Substitutions in a nanobody directed at a DUF2007 protein

The surface covered by the nanobody consisted of two helices, the edge of a strand and a polar C-terminal tail. It belonged to a DUF2007 domain-containing protein from a Syntrophomonadaceae bacterium. All structures and binding outcomes described here were computed, and none was measured.

Target sequence: MNCPQCKQRLTSQSLTCANCGYDINSANWVLLTKVYPPNDLVIESLLISYGILHKMIRHDIPQMPVTVGPLAEVKVMVPEQVLSEAQALLEEMSQESE

Starting nanobody: EVQLVESGGGLVQPGGSLRLSCAASGSTFGTFLGAWYRQAPGKGRELVAGIYSNGNIYYADSVKGRFTISRDNAKNTLYLQMNSLRPEDTAVYYCAFVSPRGSITDLKHYWGQGTLVTVSS

Predicted structure:
Amino acid sequence: MNCPQCKQRLTSQSLTCANCGYDINSANWVLLTKVYPPNDLVIESLLISYGILHKMIRHDIPQMPVTVGPLAEVKVMVPEQVLSEAQALLEEMSQESE
Amino acid sequence: EVQLVESGGGLVQPGGSLRLSCAASGSTFGTFLGAWYRQAPGKGRELVAGIYSNGNIYYADSVKGRFTISRDNAKNTLYLQMNSLRPEDTAVYYCAFVSPRGSITDLKHYWGQGTLVTVSS
């Protein structure tokens, strides 16, 4: 994952960017979008491929996955510093696929 | 009306290689993502590799360095080259072509029927 502030690669164990000091614990997490399976896998892999820091908020458990109904909804959260970048990526991808 | 046909699965020894193919037929469609998923018995479906319309490529950590995804646009065919296969790669492999319905959050998956890959001595 990349630092939301300086874009340098984060170390897997660090809660603080080694390059610019950005504190991940202090991030203001905002909603990027809501998706349903299997589209949650597509959006997650897209964000990973661009190094965009994110959280996936799920209501099911791995042993009892829910793929239909309100409990299947997955919220995709990002730090507010990357919201505009992430939104632009999603918009760009929807247009280019047509 | 859109059909995807996977091929190239089979039985292979650990360390071996297989090449999966996925040919699309039946219509023209835009694709946001060409992807390979897999599902092992008793597990959920996992996204293994994807090639996005902008050329960006995703690999799951478990297959990085061993698997290579590619696409032949002229043949409308998606490939997965699988090298250094391990017993834990044993699964049914599904190709998918993913198309937006006017929004990236409202995606349509077109699924193949699956091809079985068994890695066993």

Residues were numbered sequentially along each chain, without an antibody numbering scheme. In the starting model, CDR1 touched target V42 and M93, CDR2 lay along the helix bearing S45 to Y50, and CDR3 reached from T33 and P38 across to L90 and S97. Each design was built on and compared with the reference, meaning the best design up to that point.

The first design, I104→L/L107→D, lowered the predicted affinity. In CDR3, I104 had rested against target I43 and L90, and L107 against target N39 and V42. The variant could not be placed reliably, so its contacts were unknown. A charge beside a valine may have been costly, although the change of shape at 104 could also have mattered.

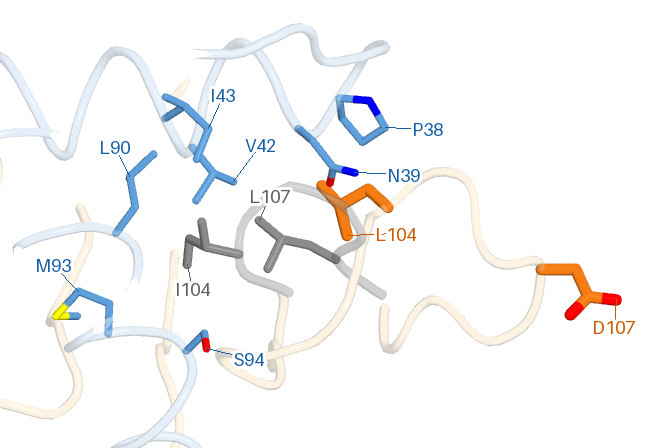
I104→L/L107→D is laid onto the earlier pose near target N39, V42, I43 and L90, with old side chains gray, new ones orange and target residues blue. Only one of the repeated predictions is pictured each time, with dashes for its possible hydrogen bonds; some don't hold up in repeat predictions, and the text doesn't count them.

N54→T/H109→Y probably improved binding, according to the model. In CDR2, T54 kept the hydrogen bond to target Y50 and added contact with M93, plausibly through its methyl group. In CDR3, H109 had touched only target P38, whereas the longer tyrosine also reached V42 and hydrogen-bonded to N39. Binder N56 and I104 gained hydrogen bonds to target S49 and S94, respectively. Either substitution could have contributed, and both entered the reference.

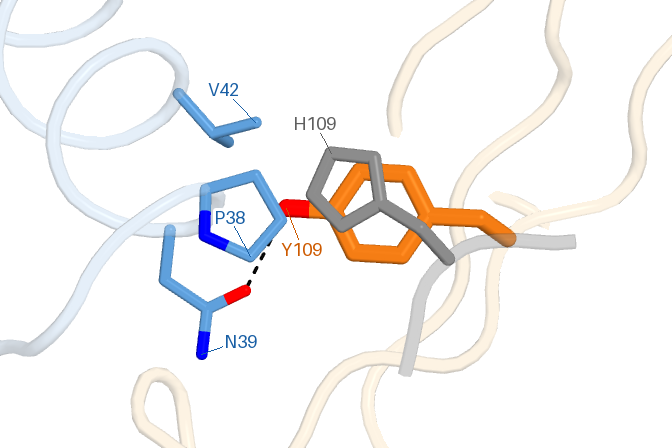
H109→Y is shown with target P38, N39 and V42.

For the Y52→F/S53→K variant, the computed strength of binding grew. Removing the hydroxyl at CDR2 position 52 gave up hydrogen bonds to target S45 and the backbone of V42 and L46, but the ring stayed against S45, L46, S49 and M93. Next door, S53 had made no lasting contact. Lysine was long enough to lie against target M93 and bond to the backbone of E92 and Q95, and its charge may have suited this acidic region. The pair was carried forward.

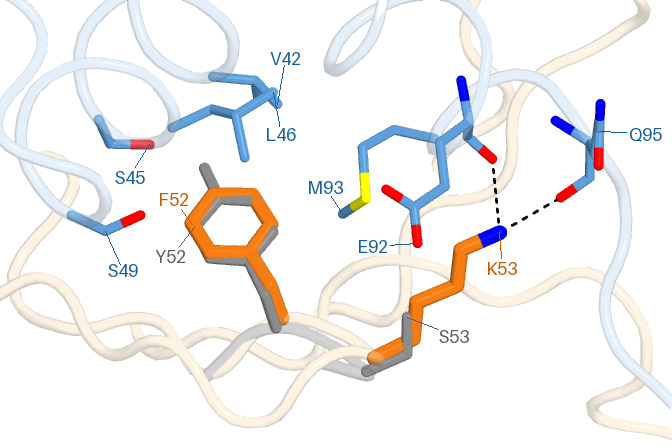
Y52→F/S53→K is shown with target V42, S45, L46, S49, E92, M93 and Q95.

The predicted affinity of I104→V/D106→N was maintained. Valine preserved the contacts of CDR3 position 104 with target I43, L90 and M93, as well as its backbone hydrogen bond to S94, suggesting that a smaller branched side chain sufficed. Position 106 only grazed target N39, whether charged or neutral. The reference was unchanged.

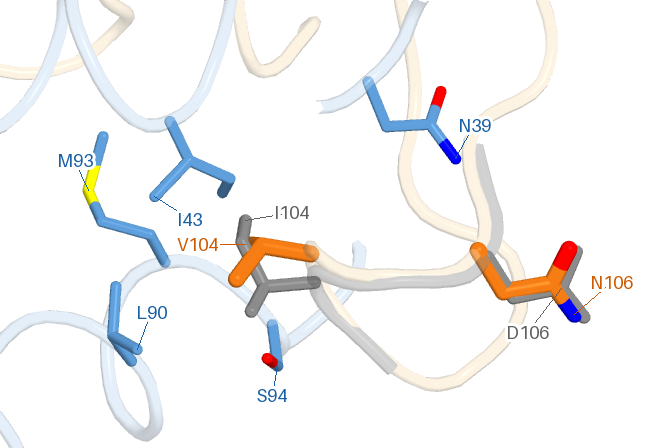
I104→V/D106→N is shown with target N39, I43, L90, M93 and S94.

With P100→Q/L107→I, predicted affinity was sharply down. P100 had lain against target S94 and L107 against N39 and V42, and the variant yielded no dependable model of the complex. Losing proline may have loosened CDR3, or isoleucine's branch near the backbone may have fitted poorly. Neither substitution was kept.

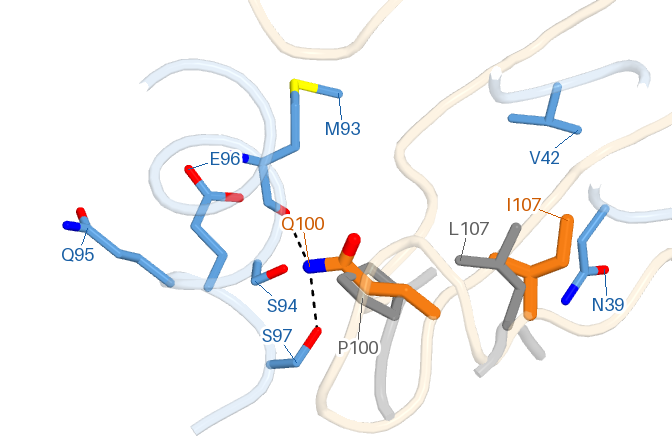
P100→Q/L107→I is shown with target N39, V42, S94 and neighboring residues.

N56→I/S103→Y probably made no difference to modelled binding. In CDR2, isoleucine exchanged hydrogen bonds to target Y50 and the S49 backbone for nonpolar contact with the same residues. In CDR3, S103 had merely brushed target S94, while tyrosine reached L90. Binder F52 lost contact with target S49. The gains and losses may have cancelled, and the reference stood.

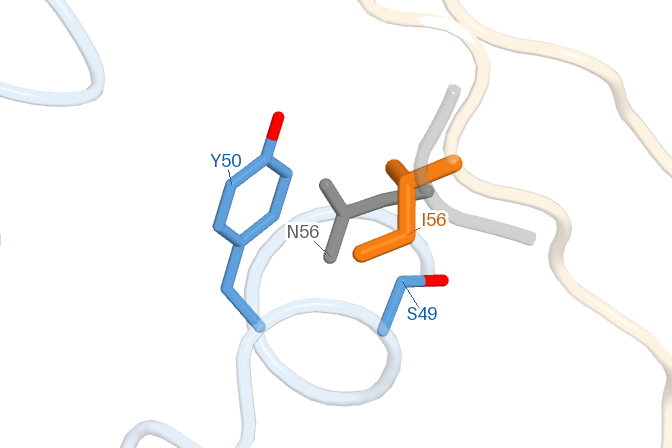
N56→I is shown with target S49 and Y50.

For S99→R/L107→Q, the expected strength of binding rose. S99 had no persistent partner, but arginine extended from CDR3 to form a salt bridge with target E96. Glutamine retained leucine's contacts with target N39 and V42 and added a hydrogen bond to the N39 backbone, apparently suiting a patch that was partly polar. Binder F29 also reached target S97, although Y109 lost its packing against P38 and its bond to N39. This design became the reference, with the credit undivided between its substitutions.

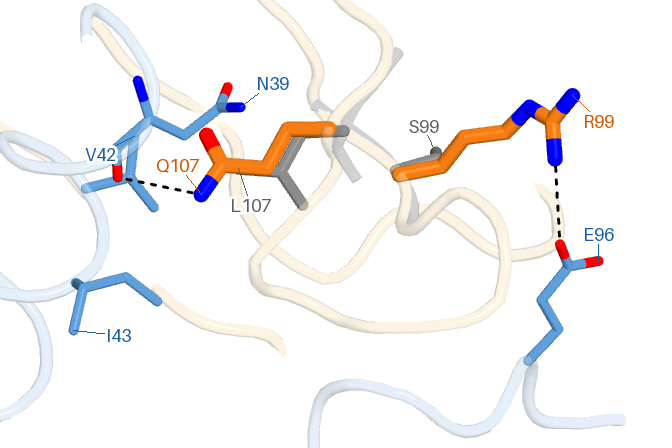
S99→R/L107→Q is shown with target N39, V42, I43 and E96.

The computed affinity of Y58→F/K108→Y held steady. Phenylalanine at CDR2 position 58 covered target S45 and I48 as tyrosine had, implying that the hydroxyl added little here. Neither lysine nor tyrosine at CDR3 position 108 engaged the target consistently. The substitutions were not adopted.

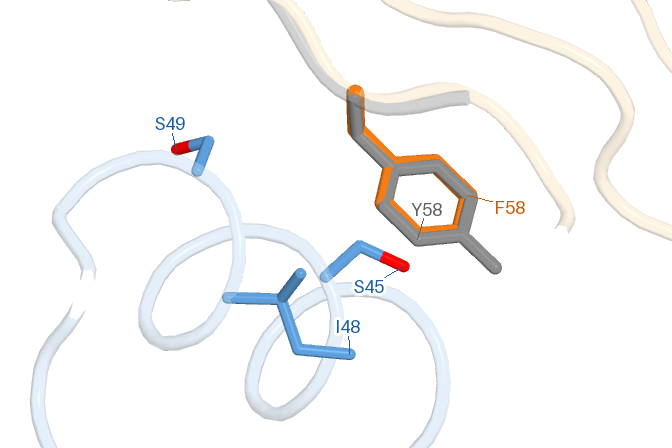
Y58→F is shown with target S45, I48 and S49.

F32→M/I57→H sent predicted affinity far down, and no trustworthy binding position emerged. In CDR1, F32 had bridged the two helices by touching target V42 and M93, a role that a flexible methionine might fill less well than a rigid ring. I57 had only skimmed target S49, but it could have been supporting CDR2. Both original residues were retained.

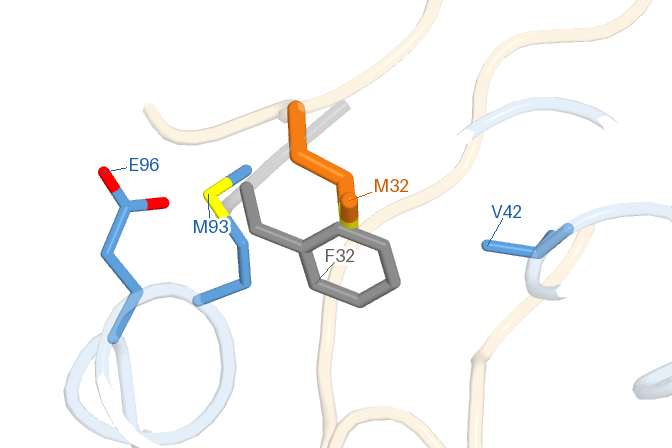
F32→M is shown with target V42, M93 and E96.

Y58→F/Y109→H probably impaired binding severely, by the model's estimate. F58 still met target S45 and I48. Y109 had touched target V42 and bonded to the P38 backbone, whereas the shorter histidine only leaned on P38. Binder F52 lost target S49, while framework Y37 and L47 gained target L41, hinting at a shifted nanobody. The lost reach at 109 was a possible cause, and the design was discarded.

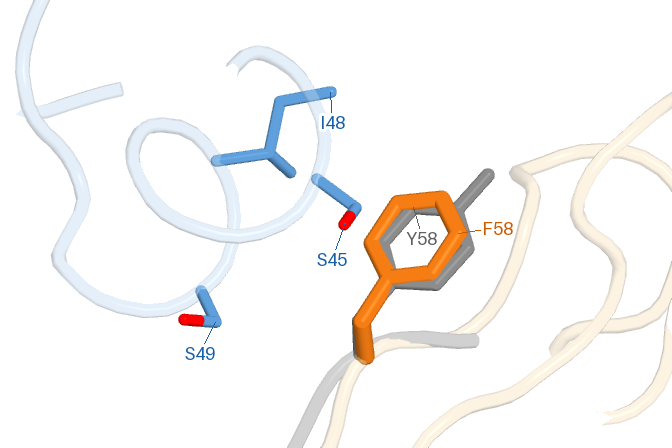
Y58→F is shown beside target S45, I48 and S49.

For K108→Y/Y109→H, the predicted strength of binding persisted. Position 108 again had no regular partner, and H109 lost the bond to target P38 and kept only a faint contact with V42. Thus Y109→H and Y58→F had each been tolerated alongside K108→Y, and the contacts did not explain why they fared so poorly together. The reference remained in place.

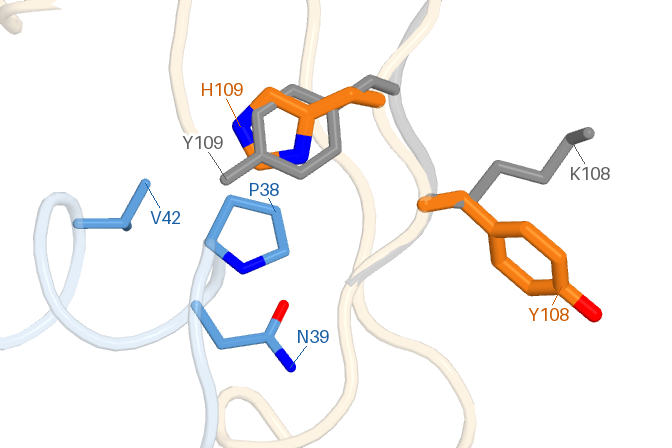
K108→Y/Y109→H is shown with target P38, N39 and V42.

The modelled affinity of G30→S/F52→Y decreased greatly, and its orientation on the target was uncertain. G30 in CDR1 had been at the fringe of target E96, while F52 had lain on S45, L46 and S49. Tyrosine had fitted at 52 in earlier designs, so its hydroxyl was not inherently incompatible. It may have suited the altered loops less well, or CDR1 may have needed glycine's flexibility. Neither change was retained.

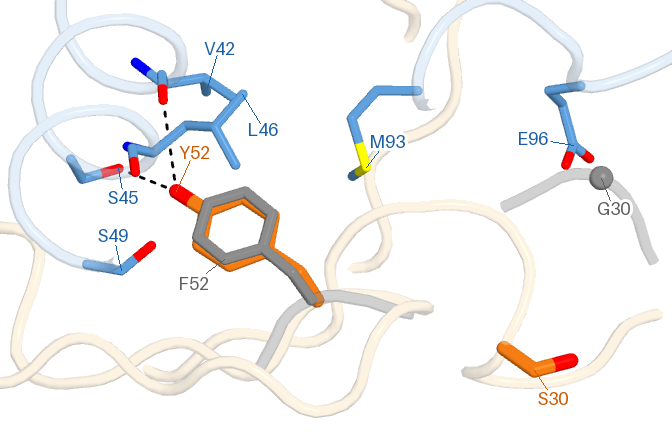
G30→S/F52→Y is shown with target S45, L46, S49, E96 and nearby residues.

With Y58→N/Q107→T, predicted affinity fell steeply. Asparagine kept contact with target I48 but lost S45. Threonine still hydrogen-bonded to target N39 but no longer packed against it or V42. Binder F29, K53 and N56 also lost interactions. Both new side chains were smaller, suggesting that polar groups could not make up for the surface left uncovered. The reference was kept.

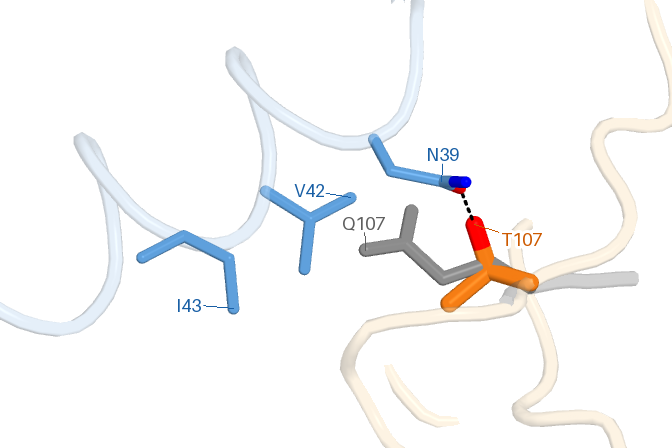
Q107→T is shown with target N39, V42 and I43.

F29→S/Y58→F was predicted to leave binding much as it was. Serine gave up the contacts that F29 in CDR1 had made with target S97 and E98, while F58 preserved those with S45 and I48. An aromatic ring against the polar, presumably mobile tail seemed to contribute little. The design did not displace the reference.

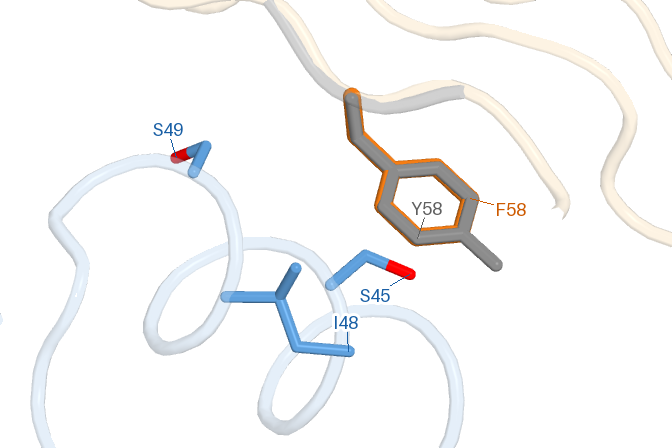
Y58→F is shown against target S45, I48 and S49.

For F52→L/I57→V, the computed strength of binding shrank markedly, and the complex could not be modelled with confidence. Leucine may have lacked the broad, flat face that F52 presented to target S45, L46 and S49. However, I57, at the margin of target S49, had changed too, so the ring's role was not isolated. Both substitutions were set aside.

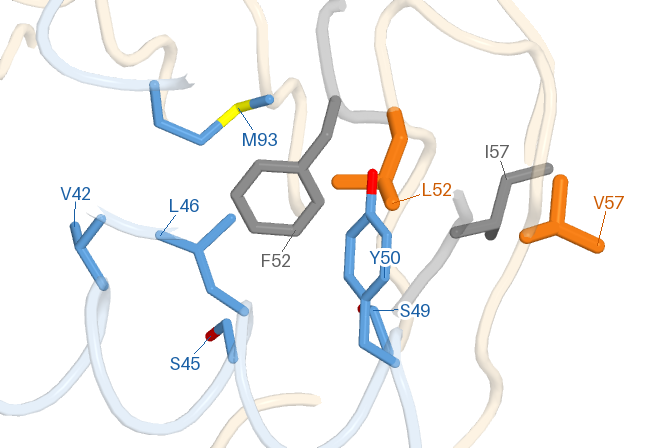
F52→L/I57→V is shown with target S45, L46, S49 and surrounding residues.

The expected affinity of T54→V/P100→Y dropped greatly, with no reliable placement on the target. Valine resembled threonine in shape and might have met target M93, but it had no hydroxyl to bond with Y50. Tyrosine replaced the compact proline beside target S94 and E96, possibly disturbing CDR3. Either change could have been responsible, and neither was adopted.

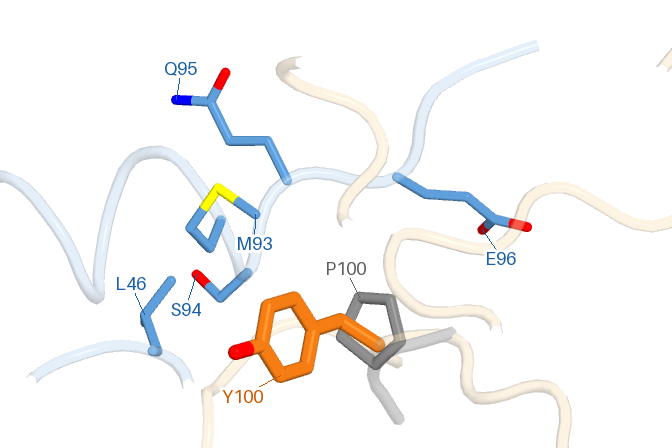
P100→Y is shown with target M93, S94, Q95 and E96.

The best design overall therefore carried Y52→F/S53→K/N54→T/S99→R/L107→Q/H109→Y. It was predicted to bind far better than the starting nanobody, although confidence in its interface was only moderate.

Final nanobody: EVQLVESGGGLVQPGGSLRLSCAASGSTFGTFLGAWYRQAPGKGRELVAGIFKTGNIYYADSVKGRFTISRDNAKNTLYLQMNSLRPEDTAVYYCAFVRPRGSITDQKYYWGQGTLVTVSS

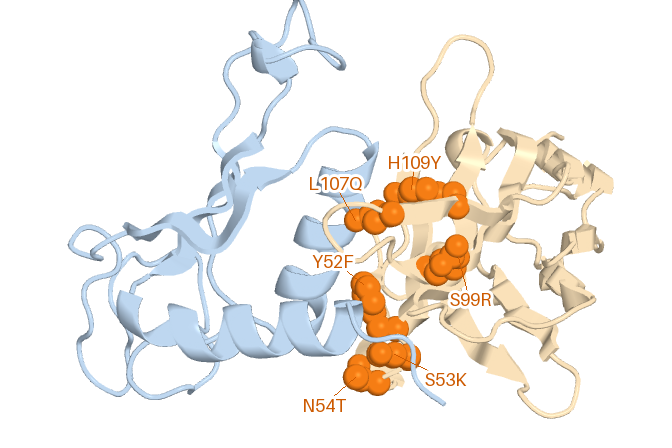
The whole final complex is shown with the target pale blue, the binder pale orange and the side chains that differ from the start as orange spheres.

The predictions favored a binder that covered the nonpolar faces of both helices and supplied polar partners around them. The core comprised F32 against target V42 and M93, aromatic rings at 52 and 58 along target S45 to S49, and isoleucine or valine at 104 against target I43 and L90. At the edges, the favored residues were threonine at 54 for target Y50, glutamine at 107 for target N39 and V42, and, less consistently, tyrosine at 109 for target P38 and V42. Long basic side chains at 53 and 99 suited the acidic stretch from target E92 to E96.

Binder positions 29, 56, 103, 106 and 108 appeared more tolerant. The predictions argued against removing the rings at 32, 52 or 58, replacing P100, or putting aspartate, isoleucine or threonine at 107, and they warranted caution with G30 and I57. Because every substitution was tested with a partner, these preferences for individual positions remained inferences.